Side-chain replacements in a minibinder for tRNA pseudouridine synthase A

A leucine on a helix of the target, with an arginine beside it and a histidine close by, offered a hydrophobic foothold in a site otherwise rich in charged side chains. The target was tRNA pseudouridine synthase A from Bacillota, an enzyme that converts uridine to pseudouridine in tRNA.

Target sequence: MRNFKIVLQYEGTRYKGWQKQGKGEGDSSSSASPENTIQGKLERLLSRIAGKPVEIQGSGRTDAGVHAYGQVANFHMDTDDTPEALMEKINSYLPEDIGVISVEEVPERFHSRLNAKSKTYRYRVLNNAVPHIFERRYVYQVPEHLDMEAMRRAAILLTGSHDFKAFTSAKKGKKSTVRTVDSIQIDRVGDEIHFTFSGNGFLYHMVRILMGTLLEVGTGAKKPEDMTAILESGSRECAGPLVPACGLALMEVRYS

Starting binder, 81 residues: QEPLTSEETRIFMEFFDRFLDLVVGKGDYDEDVEYEDDGDGLDLDFDEIQFDPNDKLDIYSSFEQYMRPKLKARRERLQQQ

Computed backbone of the complex, before any changes:
């Protein structure tokens, strides 16, 4: 059984996220169909190519409406195709808002989630009252003044290994909410501000809640030093709001 | 060691993904995701699996050691039908 690692891009606007829910086989009859997910689309076309069921494992889940420039997934398949031929076949079946940009054969035991070392997300804020209509699906417009230095000071306090329980929508469970954020870089790029998050993994809604909290620091609704108190509280109510998914993209998953 | 069939590999990888999510904690998502009951006749208890959470090779190998006998037993039952 050959194992293939793919890197793919997608515009998340029309999708219910990466992760399929429930059994979605032959299920195009429902608006809540798993086929409205990236995983569901990929599994259906891979199963069609293989002539038998294929399961695909993503490096991480992206929420409904979140984009990807460098999502990584792997699947096992019996095929005589080269990686290049397989990529061409996969792309010929994909809709225009999903594309595979590389395929490589990997060791049998490679698992895109287990073996991931870091993930990088970027959030795009349009910091201008004038809309950019061609980018509207990829930015969150925040016309208010944002204090860049205050946000950078807050970002430093959020960097490192912490219990991020305050920054997730996940319900109570036995799994650890400790994560390591390696960096949060905040850059002005023309009329936009780009927030780039790198870490070993992010909890459910974590990047979007971190973003909402940083924006509150930027407007002066929170102080940079409040980050320490929020982390210690473990309380979702102390953190900022969940920002729109459309500004968020998974940029890269590193394995080395 | 006997290779897994294509169906067995699919089942293996599906349940490995569940194991990573439910027990190891290698997830980026909400614990509210429910997994459907398996109609394949597998009697699985992931709490029986002993592993070092800091060793990725041990995580895989420990799950594989648990899972291969289950998949082999399933293959034998299906062949008897």

The binder met this leucine, Leu114, with its first and second helices, while an acidic loop between them lay along neighbouring target loops. Every structure and every verdict on binding came from prediction, with nothing measured. Each variant carried one replacement and was compared with the reference, the best design up to that point.

The first variant, T9I, changed a threonine in the binder's first helix that rested against the target's His76. Predicted binding was about the same, and the starting design remained the reference. Ile9 kept the histidine contact and also reached the target's Met1, but the extra hydrophobic surface apparently counted for little.

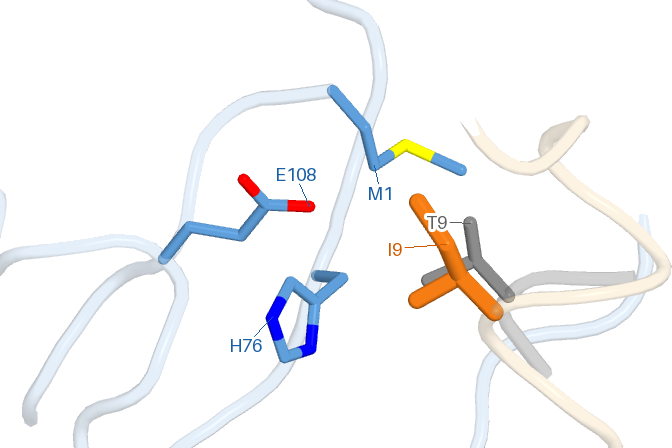
T9I, with the old side chain in gray, the new one in orange and the target's Met1, His76 and Glu108 in blue. The close-ups each come from a single predicted structure, whose polar contacts are dashed; a bond that most other predictions lack is treated as absent in the text.

S6N replaced a serine in the same helix that hydrogen-bonded to the target's Lys52 and Asp78. The predicted effect was neutral, so the serine stayed. Asn6 kept the Asp78 bond and exchanged Lys52 for contact with Met1, while the binder's Asp47 gained a salt bridge to the target's Lys174. Gains and losses may have cancelled.

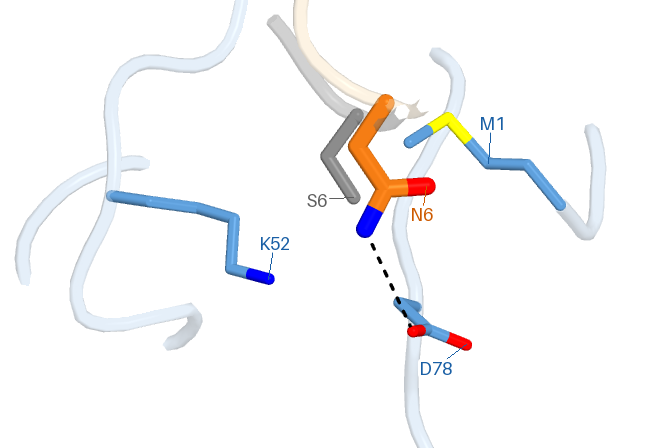
S6N beside the target's Met1, Lys52 and Asp78.

In the binder's loop, D28Y replaced an aspartate that lay against the target's Phe202 and hydrogen-bonded to its backbone. This variant was predicted to bind worse and was set aside. It could not be placed reliably on the target, so its contacts were unknown. A bulky ring probably could not stand in for a small carboxylate so close to the target's main chain.

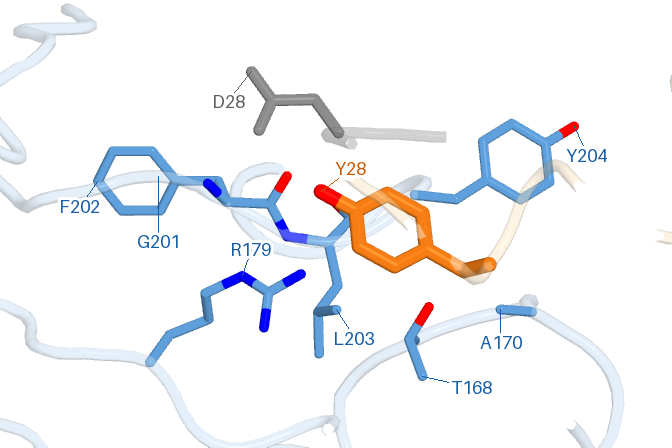
D28Y laid onto the reference pose, near target residues including Arg179, Gly201, Phe202 and Tyr204.

Leu20, in the binder's first helix, nestled against the target's Arg113 and Leu114, and L20D made it an aspartate. The replacement was predicted to destabilize the complex and was not kept. No trustworthy bound arrangement emerged. An acid next to an arginine can look attractive, but the leucine had probably been covering nonpolar surface, where a charge is costly to bury.

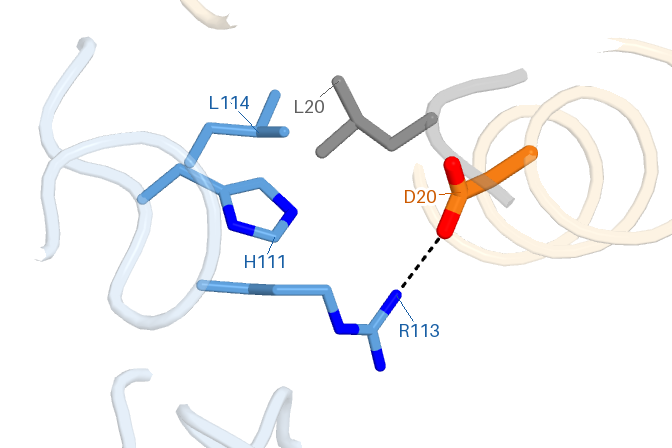
L20D with the target's His111, Arg113 and Leu114.

E64K reversed the charge of a glutamate in the binder's second helix that formed a salt bridge with the target's Arg109. The modelled interface deteriorated, leaving the reference unchanged. The variant's position was uncertain, but losing the acidic partner of Arg109 was the likely cause, perhaps compounded by repulsion.

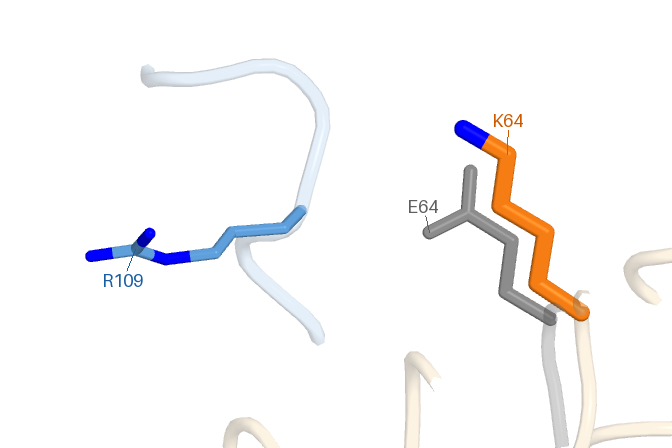
E64K and the target's Arg109.

L20Q put a neutral, polar glutamine in place of the binder leucine that touched the target's Arg113 and Leu114. The variant was expected to be a weaker binder, and Leu20 stayed. Again there was no dependable structure to inspect. Taken with the aspartate result, this suggested that the loss of hydrophobic packing mattered even when no charge was introduced.

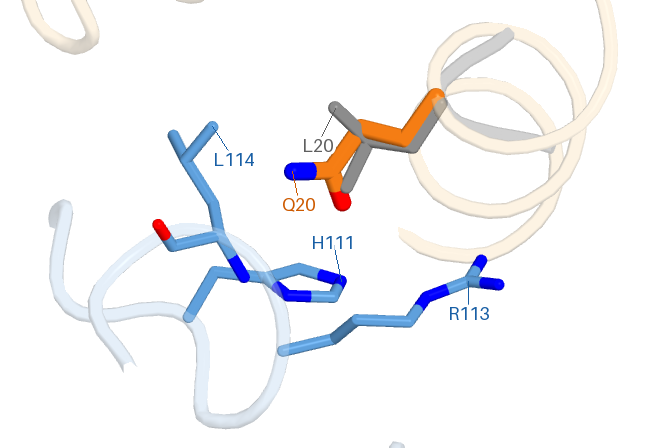
L20Q superimposed on the reference pose, with the target's His111, Arg113 and Leu114.

E31K changed a glutamate in the binder's loop that leaned on the target's Lys175. Predicted binding hardly moved, and the replacement was not adopted. Lys31 lay against the target's Tyr204 instead, and the binder's Asp28 picked up contacts with the target's Gly60 and Lys119. The loop seemed able to settle into a different but comparable arrangement.

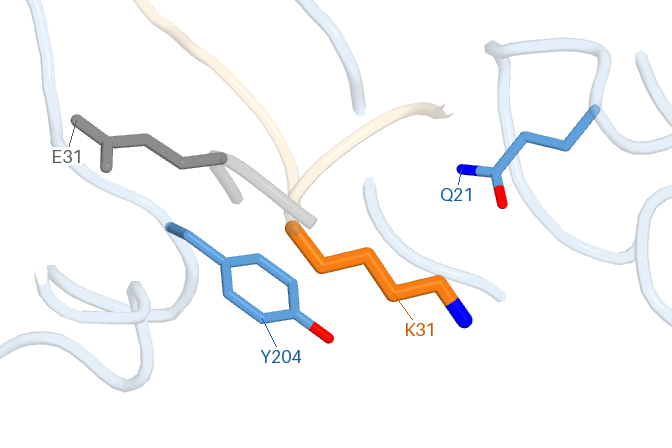
E31K near the target's Gln21 and Tyr204, with the reference binder laid onto the new pose.

With E64S, a small, uncharged serine replaced the binder glutamate paired with the target's Arg109. The predicted effect was negative, so Glu64 was retained. The binding geometry was unresolved, but serine could not have repelled the arginine, which pointed to the missing salt bridge as the problem shared by both replacements.

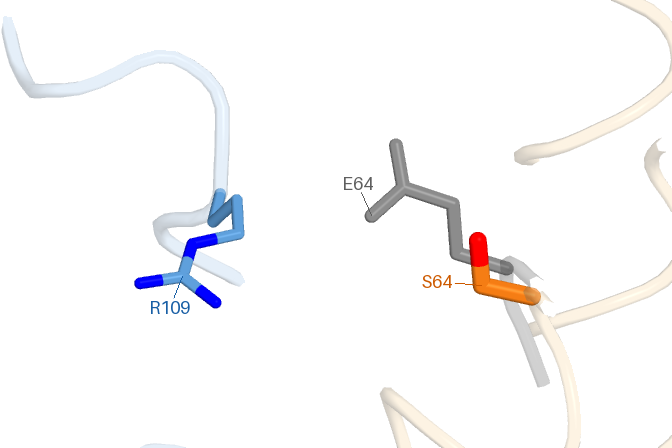
E64S and the target's Arg109.

F16I exchanged a phenylalanine in the binder's first helix, in contact with the target's His111 and Leu114, for isoleucine. The variant was predicted to bind about as well, and the reference stood. Ile16 only grazed those residues. In the loop, Asp28 gained contact with the target's Gly60, and Glu31 left the target's Lys175. The aromatic ring appeared to be dispensable.

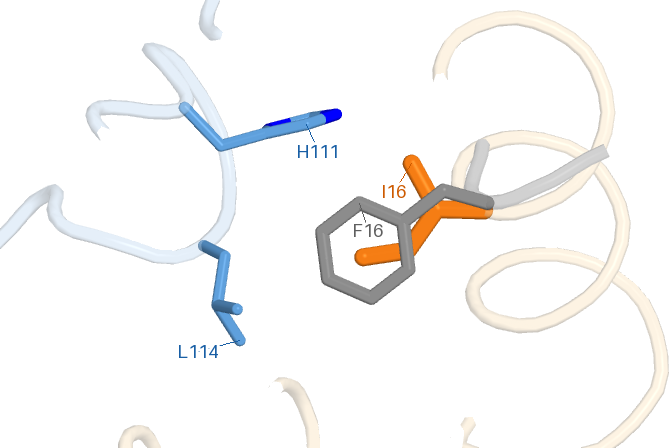
F16I beside the target's His111 and Leu114.

E31S shortened the binder's loop glutamate that rested on the target's Lys175. The modelled interface neither improved nor deteriorated, and the variant was left behind. Ser31 had no lasting contact with the target, although the binder's Asp17 gained a salt bridge to the target's Arg61, and Asp28 touched the target's Gly60. Since glutamate, lysine and serine all fared alike, this side chain probably contributed little.

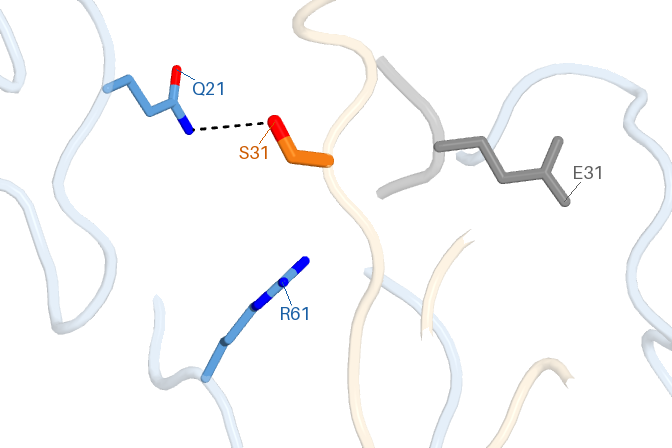
E31S near the target's Gln21 and Arg61, with the reference binder laid onto the new pose.

Ile59, in the binder's second helix, sat against the target's Leu114, and I59R turned it into an arginine. This was predicted to destabilize the complex, and the isoleucine stayed. The variant found no well-defined place on the target. A long, charged side chain was presumably a poor partner for the leucine, especially on a surface already rich in positive charge.

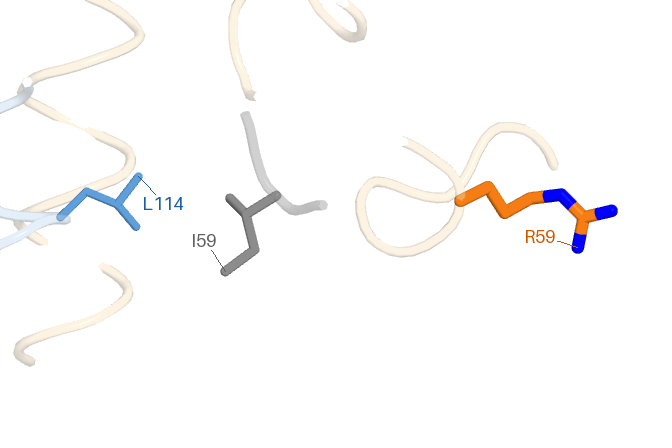
I59R laid onto the reference pose, beside the target's Leu114.

E14R replaced a glutamate in the binder's first helix that lay close to another acid, the target's Glu55. The variant was predicted to bind better and became the reference. Arg14 lay along Glu55 and formed a salt bridge with it, so a likely repulsion had become an attraction. Elsewhere, the binder's Met13 gained contact with the target's His111, its Ser6 traded a hydrogen bond to the target's Asp78 for contact with Met1, and its Glu31 lost touch with the target's Lys175.

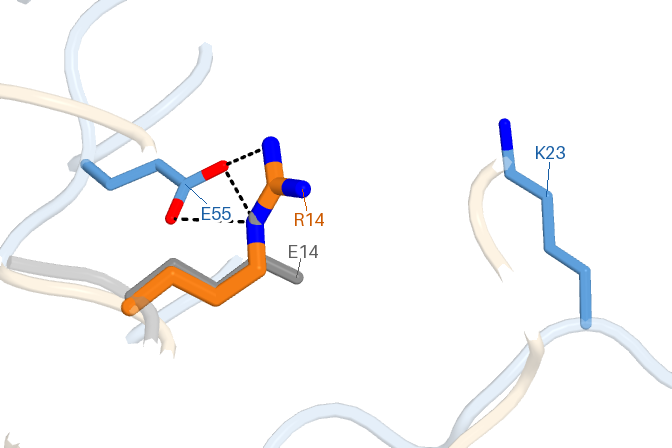
E14R with the target's Lys23 and Glu55.

K56D, made with Arg14 in place, changed a lysine in the binder's second helix that touched the target's Leu114 and hydrogen-bonded to the backbone of Leu114 and Ala116. The modelled interface improved, and this replacement was also carried forward. Asp56 gave up those hydrogen bonds but stayed against Leu114 and formed a salt bridge with the target's Lys117. The binder's Gly27 gained a backbone hydrogen bond to the target's Arg179, and its Glu31 met the target's Ala170. An acid probably suited this basic neighbourhood better, even though the lysine had looked well engaged.

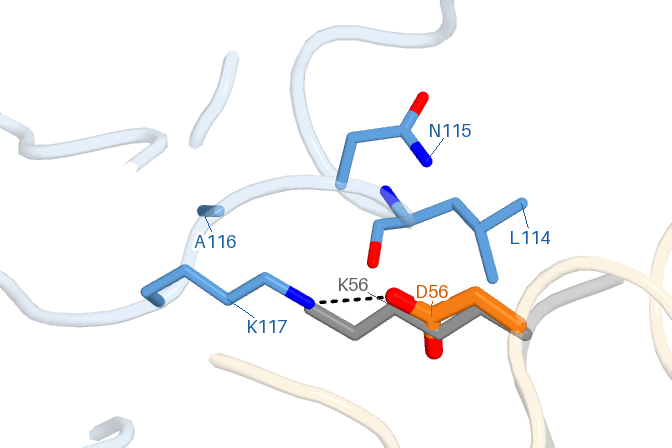
K56D beside the target's Leu114, Asn115, Ala116 and Lys117.

F16L put leucine in place of the binder phenylalanine that lay on the target's His111 and Leu114. The predicted effect was positive, and Leu16 joined Arg14 and Asp56 in the reference. It packed against His111 alone, which the binder's Asp17 now also touched, while the Gly27 bond to the target's Arg179 disappeared. Leucine may have fitted the histidine better than either the larger ring or the beta-branched isoleucine, although isoleucine had been tried in an earlier reference.

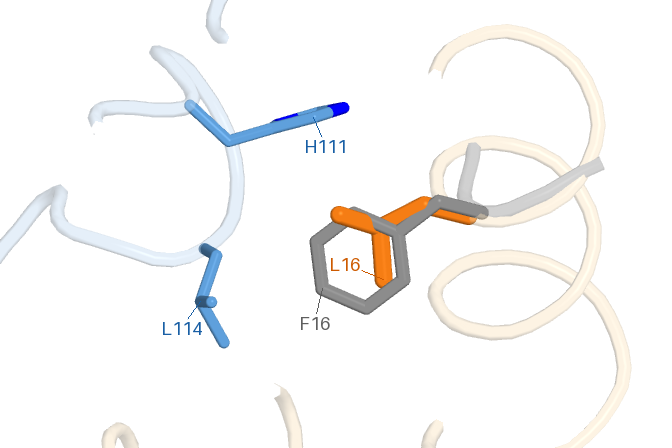
F16L beside the target's His111 and Leu114.

Y29V replaced a tyrosine in the binder's loop that by now rested on the target's Lys175 and Leu203. Predicted binding was essentially unchanged, so the tyrosine stayed. Val29 kept both contacts and formed a main-chain hydrogen bond with the backbone of the target's Tyr204, and the binder's Gly27 regained its bond to the target's Arg179. The contacts did not explain why these additions brought no benefit.

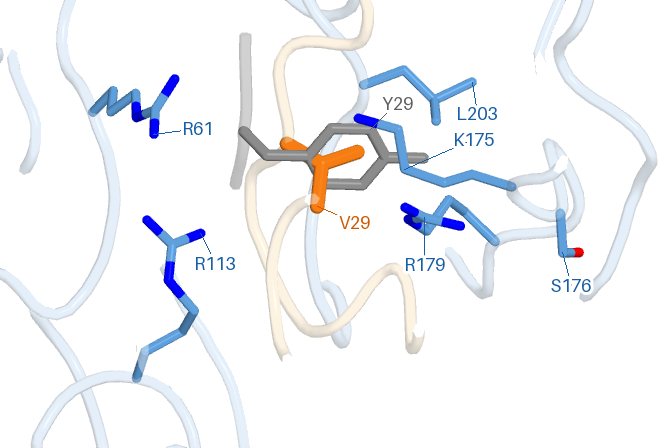
Y29V among target residues including Arg61, Lys175, Arg179 and Leu203.

L22Q changed a leucine in the binder's first helix that only brushed the target's Lys175. The variant was expected to be neither a stronger nor a weaker binder and was not kept. Gln22 made similarly faint contact, and the binder's Ser6 moved off the target's Met1. This position probably lay too near the edge of the interface for its polarity to matter.

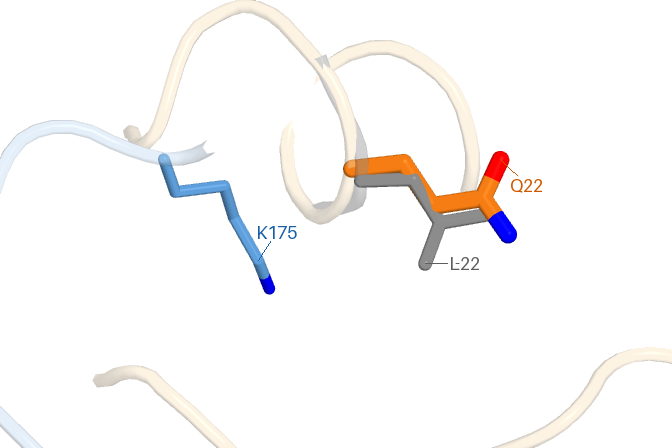
L22Q and the target's Lys175.

The best design overall combined E14R, F16L and K56D, and was predicted to bind far better than the starting binder.

Final sequence: QEPLTSEETRIFMRFLDRFLDLVVGKGDYDEDVEYEDDGDGLDLDFDEIQFDPNDDLDIYSSFEQYMRPKLKARRERLQQQ

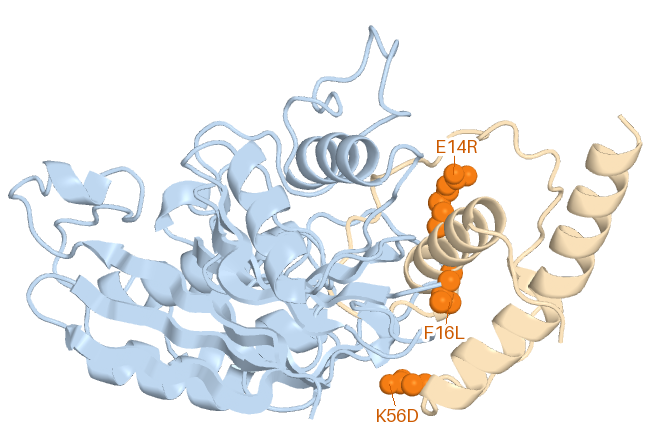
The whole final complex, with the target in pale blue, the binder in pale orange and the side chains that differ from the start as orange spheres.

The predictions favored a binder that covered the target's His111, Arg113 and Leu114 with aliphatic side chains: leucine at binder positions 16 and 20, and isoleucine at 59. Around that patch they favored complementary charges, with the binder's Arg14 facing the target's Glu55, its Asp56 facing Lys117 and its Glu64 facing Arg109. In the loop they preferred aspartate to tyrosine at position 28, which in the final model hydrogen-bonded to the target's Tyr121 and the backbone of Phe202 and formed a salt bridge with Lys119. Binder positions 6, 9, 22, 29 and 31 tolerated the replacements tried. The features to avoid, as modelled, were polar or charged side chains at 20, a positive charge at 56 or 59, an acid at 14, a bulky ring at 28 and the loss of the acid at 64.